Side-chain swaps in a minibinder against an Actinomyces EssD-like protein

The target was the type VII secretion system protein EssD-like domain-containing protein from Actinomyces.

Target sequence: MTGEYNPDLRNPLPNATYTVDGRFHYTTDGWARTVRLEVDRFDIVGDAFRSRAGHIQSKVNKYGSDLVAGTNKKYEGGHIVGHQFGGPPEEINMVAMLKEVNQNPRHNTMESYKKFEQEVADNPDGFNNLVIEFQYPDPVDPTKLTKTERVPEKFEVKWTDAAGEADSRPFENLPPQKQVGVN

Starting minibinder sequence: LRLPDFVRRRVLRALAEATRGDALRLVEITSVTYRRAAGRRVADARATIRSERPDADPRIRAVELLVRPVLDD

A model of the two together, with the target as the first chain:
């Protein structure tokens, strides 16, 4: 309503399942990191779209800063469920993503999450019962999570296609000095 | 859900600790299961909670929270 995120849900709770609109199900781990999103469909929504909470996104943008310090790479706060699909502006629905994962670079690549979301928007009936799982580093001190430990190293989207067959797409999100292989 | 008083108190304390600093209301404790871990009795308790703030996002209807209080001393 006010363009502000809900202050009492500003940080996700640990060991919790959040349900948005009765259909988006987020799961957090013991350190309140979003580890799983489940949804039946990514349907395009119009007026249900909420305003972004800019300071939440700015906070998440910074989680990966130390991982890419001294490089030309950047982490950004990326929505797990994009605004076009009705994703909420709260941190439960955000992770730090490498810029090339979060956006379409100047050339169109199938590896970006934004491109994946465009594929879904272009053919939503082909992507059913979606599950997104995020893998994070193990905390060095289990009583105190660092900002860099809030950055997922990779995530994977799984779905059932229009023919009822299981399919998946992984996304590498490692910092440049830890990436494996090319591109 | 009907619980022995001491179990209910331990679960409520764990829920209060997990939600400290937030304006959250317990709606109900939806399940409690008992197990032993490291020789101690533990409850795995699930509860539905909601924000009491008037500016809470109306699209977030319920949060289910899991807490694991130790029951015996």
């Amino acid at each position: 309503m006010t363009g502000e995120y809900n202050p009492d849900l500003r940080n996700p709770l640990p060991n919790a399942t959040y349900t948005v609109d009765g259909r988006f199900h987020y799961t957090t781990d013991g350190w309140a990191r979003t580890v799983r999103l489940e949804v039946d469909r990514f349907d395009i929504v119009g007026d249900a779209f909420r305003s972004r909470a800019g300071h939440i996104q700015s906070k998440v943008n910074k989680y990966g800063s130390d991982l890419v310090a001294g490089t030309n790479k950047k982490y950004e706060g990326g929505h797990i469920v994009g605004h076009q699909f009705g994703g909420p502006p709260e941190e439960i629905n955000m992770v730090a993503m490498l810029k090339e994962v979060n956006q379409n670079p100047r050339h169109n690549t199938m590896e970006s999450y934004k491109k994946f979301e465009q594929e879904v928007a272009d053919n939503p009936d082909g992507f059913n019962n979606l599950v997104i799982e995020f893998q994070y580093p193990d905390p060095v001190d289990p009583t105190k999570l660092t900002k860099t430990e809030r950055v997922p190293e990779k995530f994977e989207v799984k779905w059932t296609d229009a023919a009822g067959e299981a399919d998946s797409r992984p996304f590498e999100n490692l910092p440049p000095q830890k990436q494996v292989g090319v591109n | 859900l009907r619980l022995p008083d001491f179990v209910r108190r331990r679960v409520l304390r764990a829920l209060a600790e997990a939600t400290r600093g937030d304006a959250l209301r317990l709606v109900e404790i939806t399940s409690v299961t008992y197990r032993r871990a490291a020789g101690r009795r533990v409850a795995d308790a699930r509860a539905t909670i909601r924000s009491e703030r008037p500016d809470a996002d109306p699209r977030i209807r319920a949060v289910e929270l899991l807490v694991r209080p130790v029951l015996d001393d």

All structures and binding effects described here were predicted by computation, and none was measured experimentally.

The first mutant carried P54E, at a binder loop proline with no lasting target contact. The prediction was essentially unchanged, and the parent sequence was kept. Glu54 found no steady partner either.

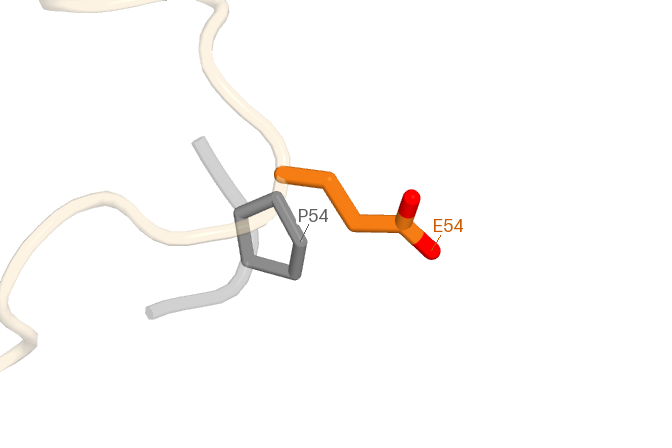
P54E, with the old side chain gray and the new one orange; target residues, blue in other close-ups, are too distant to be drawn. Each close-up shows one of several predicted models, with close polar atoms joined by dashes; only those that persist from model to model count as bonds in the text.

A23G removed the methyl group from another loop residue lacking steady contact. The mutant came out level and was not retained. Gly23 gained nothing, while binder Arg53 lost its packing against target Pro7 at no evident cost.

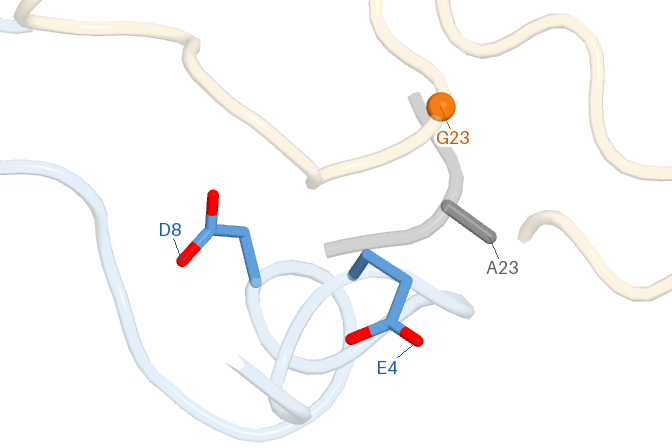
A23G, with target Glu4 and Asp8.

D22E lengthened an acidic loop residue that grazed target Leu13. The calculation had no clear preference, so the parent sequence stood. Glu22 only brushed target Asn11, and binder Arg61 picked up packing against target Asp21.

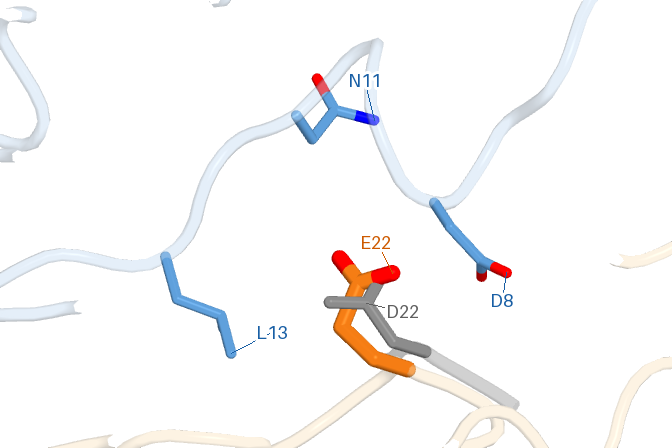
D22E, with target Asp8, Asn11 and Leu13.

The next mutant combined D55S, E64I and R68G. Glu64, in the binder's third strand, had paired backbone to backbone with target Thr17; in the loops, Asp55 had no steady partner and Arg68 skimmed target Asn15. This was a far poorer predicted binder. It could not be placed reliably on the target, leaving the cause unresolved.

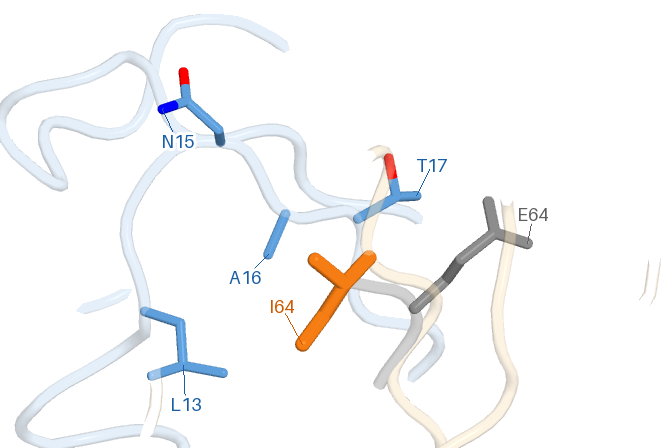
E64I, with target Leu13, Asn15, Ala16 and Thr17.

A23Y and P58D altered loop residues without stable contacts, while the accompanying L65M replaced a third-strand leucine resting on target Leu13 and Ala16. The mutant came out behind in the prediction. Its binding mode was uncertain, and no single swap could be blamed.

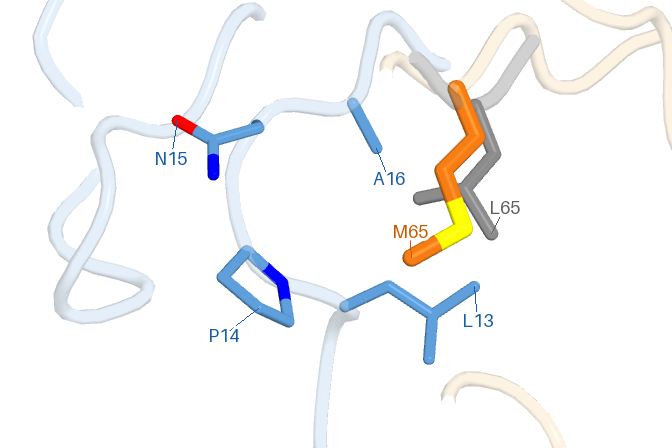
L65M, with target Leu13, Pro14, Asn15 and Ala16.

S51H, D55A and R59N were made together. Second-strand Ser51 had hydrogen-bonded to target Asp8, and Asp55 was unengaged. Loop residue Arg59 had lain against target Val20 and Asp21, forming a salt bridge and backbone hydrogen bond with Asp21 and a hydrogen bond to the Gly86 backbone. The calculation disfavored the mutant. No dependable complex emerged, so the loss of the arginine's contacts was only one possible cause.

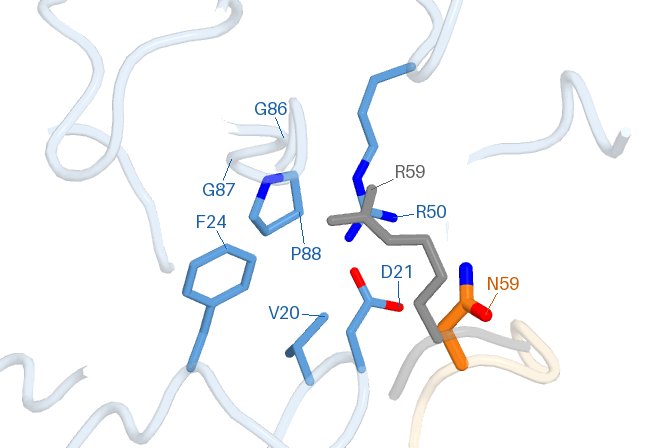
R59N, with target Val20, Asp21, Arg50 and Gly86.

R61D reversed the charge of a third-strand residue whose only contact was a backbone hydrogen bond with target Thr19. The mutant was a far better predicted binder and became the parent sequence. Asp61 kept that bond, packed against Thr19 and hydrogen-bonded to the backbone of target Asp21 and Gly22. A short carboxylate readily accepts hydrogen bonds from backbone amides, which probably anchored this target loop. The binder also shifted: its Ile60 reached target Tyr18, Arg53 left target Pro7, and Arg59 released target Gly86 and moved its salt bridge from target Asp21 to Glu90.

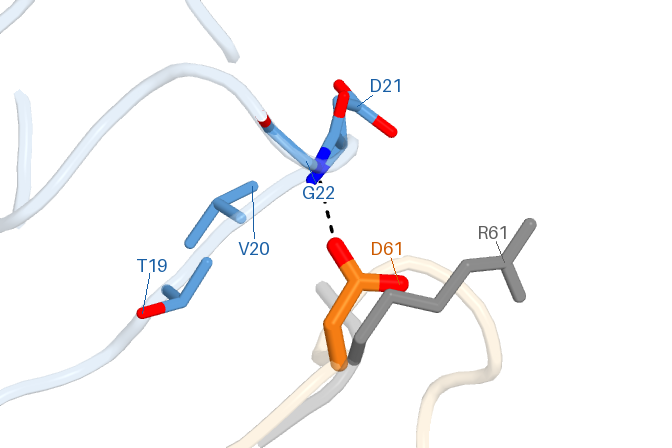
R61D, with target Thr19, Val20, Asp21 and Gly22.

I60V, D61T and E64H changed the new aspartate along with loop residue Ile60, which touched target Asp8, Leu9 and Tyr18, and Glu64, which paired with target Thr17. The result was a poorer predicted binder. Val60 reached only Leu9, while His64 preserved the pairing. Thr61 hydrogen-bonded to the target backbone at Thr19 and Gly22, but no longer at Asp21. Reduced packing or the missing carboxylate could have been responsible.

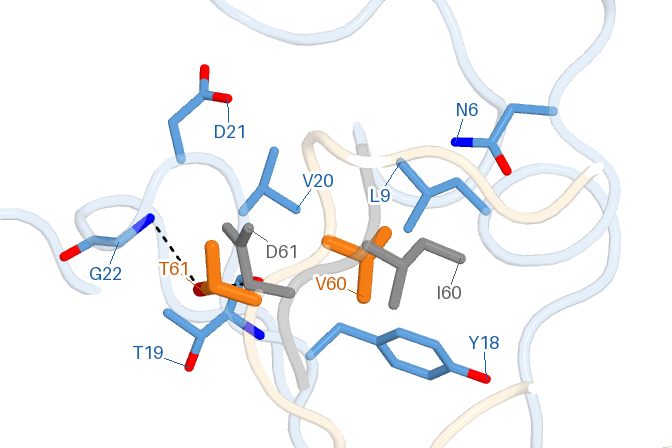
D61T and I60V, with target Leu9, Tyr18, Thr19, Asp21 and Gly22.

R59E replaced the arginine that lay against target Asp21, bonded to its backbone and formed a salt bridge with target Glu90. The calculation strongly disfavored it. No trustworthy placement was found, but repulsion from those two acidic residues was a plausible reason.

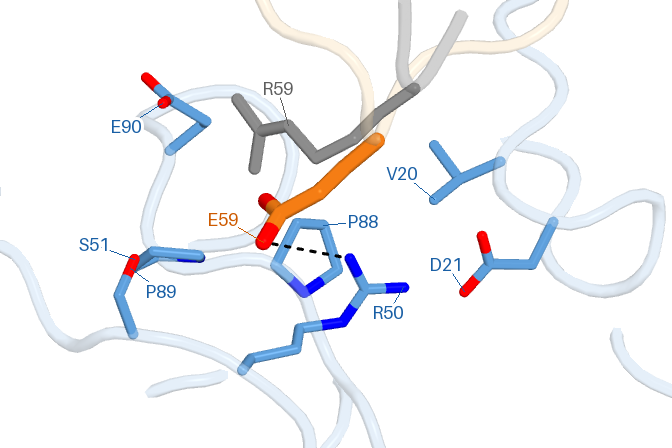
R59E, with target Asp21, Arg50 and Glu90.

D61A removed just the carboxylate that held the backbone of target Asp21 and Gly22. The mutant came out far behind in the prediction. Ala61 retained only the backbone bond to target Thr19, the binder moved, and its Ile60 lost target Tyr18. The earlier gain therefore seemed to depend on the aspartate's own bonds, beyond the mere removal of arginine.

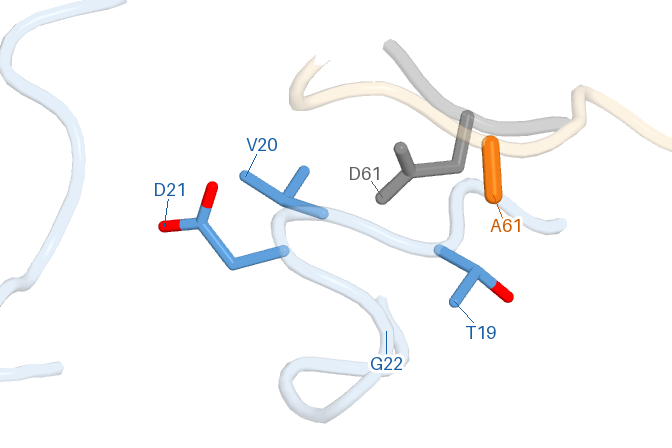
D61A, with target Thr19, Val20, Asp21 and Gly22.

S51A, R59G and D61P replaced a serine now resting on target Pro7, the arginine paired with target Glu90, and the aspartate bonded to target Asp21 and Gly22. This mutant was a much poorer predicted binder, with no credible docked arrangement. Proline lacks the amide hydrogen used in strand pairing and glycine loosens a loop, but neither effect was isolated.

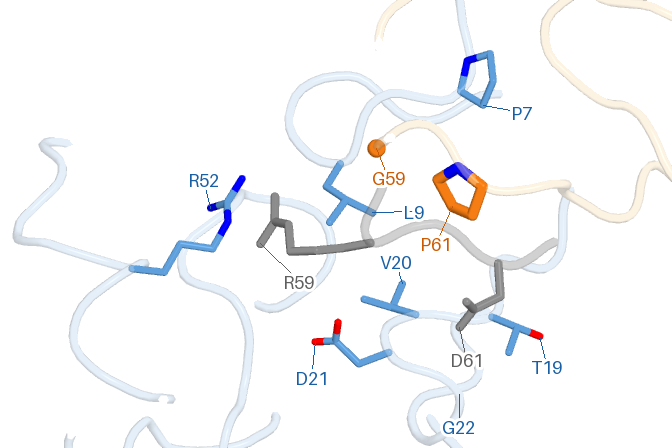
R59G and D61P laid onto the parent's pose, with target Thr19, Val20, Asp21 and Gly22.

I60N put a polar amide where isoleucine had met target Asp8, Leu9 and Tyr18. It was heavily disfavored by the calculation. The complex was too uncertain to interpret, although asparagine presumably suited the nonpolar surfaces of Leu9 and Tyr18 poorly.

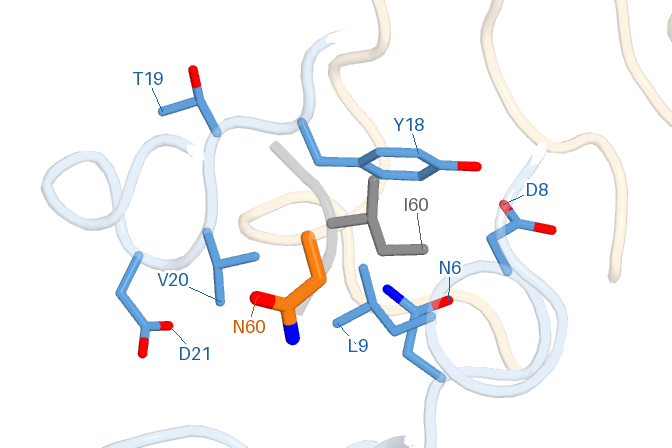
I60N, with target Asn6, Asp8, Leu9 and Tyr18.

D22H, D57G and I60L altered three loop positions. Asp22 had lightly touched target Leu13, Asp57 had sat near the like charge of target Glu90, and Ile60 had covered target Asp8, Leu9 and Tyr18. The mutant came out far ahead in the prediction, and all three swaps entered the parent sequence. In a shifted pose, His22 packed against target Asp8 and Leu13 and hydrogen-bonded to Asp8 and the Asn11 backbone. Gly57 formed a backbone bond with target Gly3, while Leu60 kept Leu9 and Tyr18. Elsewhere in the binder, the Ala23 backbone bonded to target Asp8, Arg53 settled against target Pro7 and Asp8, and Arg59 lost its salt bridge. New hydrogen bonds and reduced charge repulsion may both have helped, though the credit could not be divided.

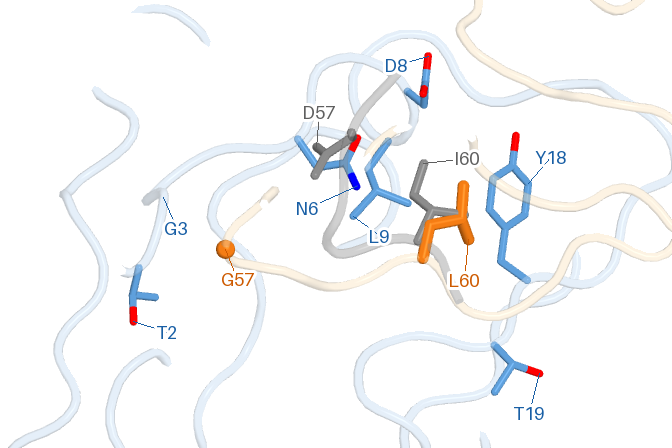
I60L and D57G, with target Gly3, Asp8, Leu9 and Tyr18.

L60I restored isoleucine where leucine lay against target Leu9 and Tyr18. The calculation favored this mutant, which became the parent sequence. Ile60 kept both contacts and added target Asn6 and Asp8, while binder Leu24 regained target Leu13. The beta-branched shape apparently fitted better, suggesting that the preceding gain had come from D22H, D57G or both.

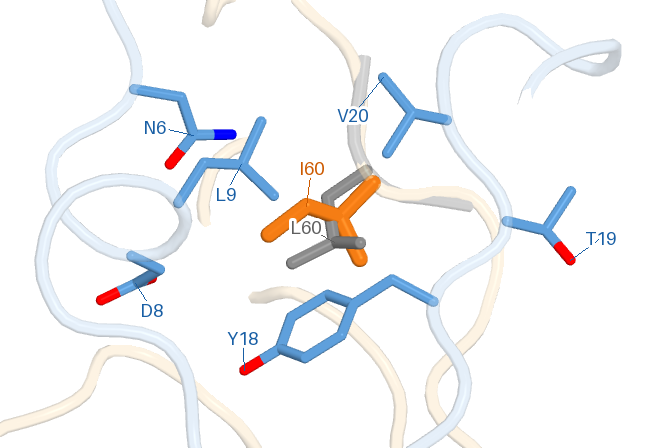
L60I, with target Asn6, Asp8, Leu9 and Tyr18.

A23S, I60L and D61V changed an alanine whose backbone bonded to target Asp8, the restored isoleucine, and the aspartate holding target Asp21 and Gly22. The mutant was a far poorer predicted binder. Ser23 added a hydrogen bond to Asp8, but the interface rearranged: Val61 took over target Leu9 and Tyr18, Leu60 bonded through its backbone to target Asp21, and binder Arg53 left target Pro7 and Asp8. The strand may have slipped without its aspartate anchor, although the swaps were not separated.

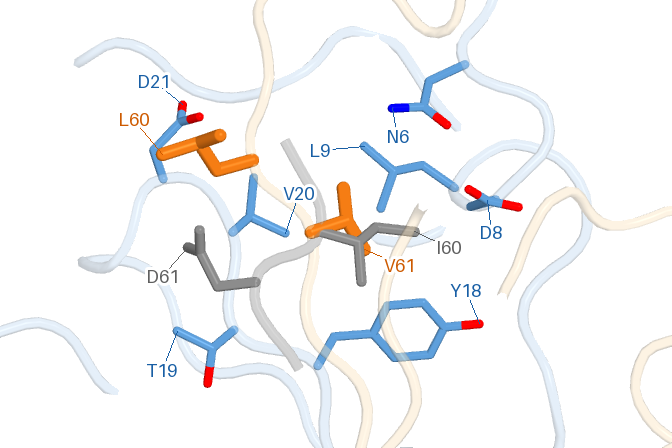
D61V and I60L, with target Leu9, Tyr18, Thr19 and Asp21.

R53M replaced a loop arginine that leaned on target Pro7 and Asp8 and formed a salt bridge with the latter. The prediction hardly moved, and the parent sequence was retained. Met53 kept only the packing against Asp8, so the salt bridge appeared dispensable.

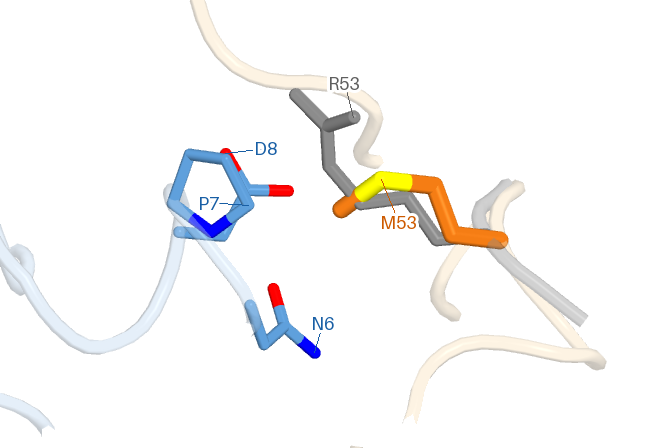
R53M, with target Asn6, Pro7 and Asp8.

The best design overall carried D22H, D57G and R61D. It was a far better predicted binder than the starting sequence, with a confidently modelled interface.

Final sequence: LRLPDFVRRRVLRALAEATRGHALRLVEITSVTYRRAAGRRVADARATIRSERPDAGPRIDAVELLVRPVLDD

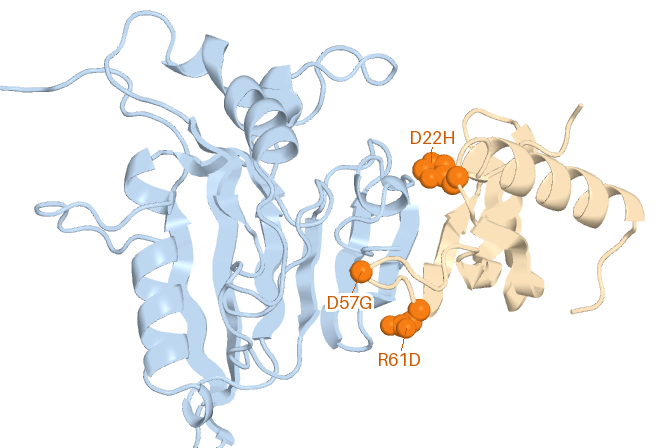
The final complex, with the target pale blue, the binder pale orange and the side chains that differ from the start as orange spheres.

Taken together, the predictions favored a binder strand paired with the target's strand, through backbone bonds from Asp61, Ala62, Glu64 and Leu66 to target Thr19, Thr17 and Asn15. Nonpolar side chains flanked this pairing, with binder Val63 on target Tyr18 and binder Leu24 and Leu65 on target Leu13. The clearest preferences were for aspartate at binder position 61, holding the backbone of target Asp21 and Gly22, and isoleucine at 60, covering target Leu9 and Tyr18. Histidine at 22 and glycine at 57 were favored as a pair in place of two aspartates, and arginine remained the preferred residue at 59, beside target Asp21.

The calculation disfavored an acid at binder position 59, asparagine or, less severely, leucine at 60, and every mutant that gave up Asp61. It was indifferent to the single swaps tried at positions 23, 53 and 54.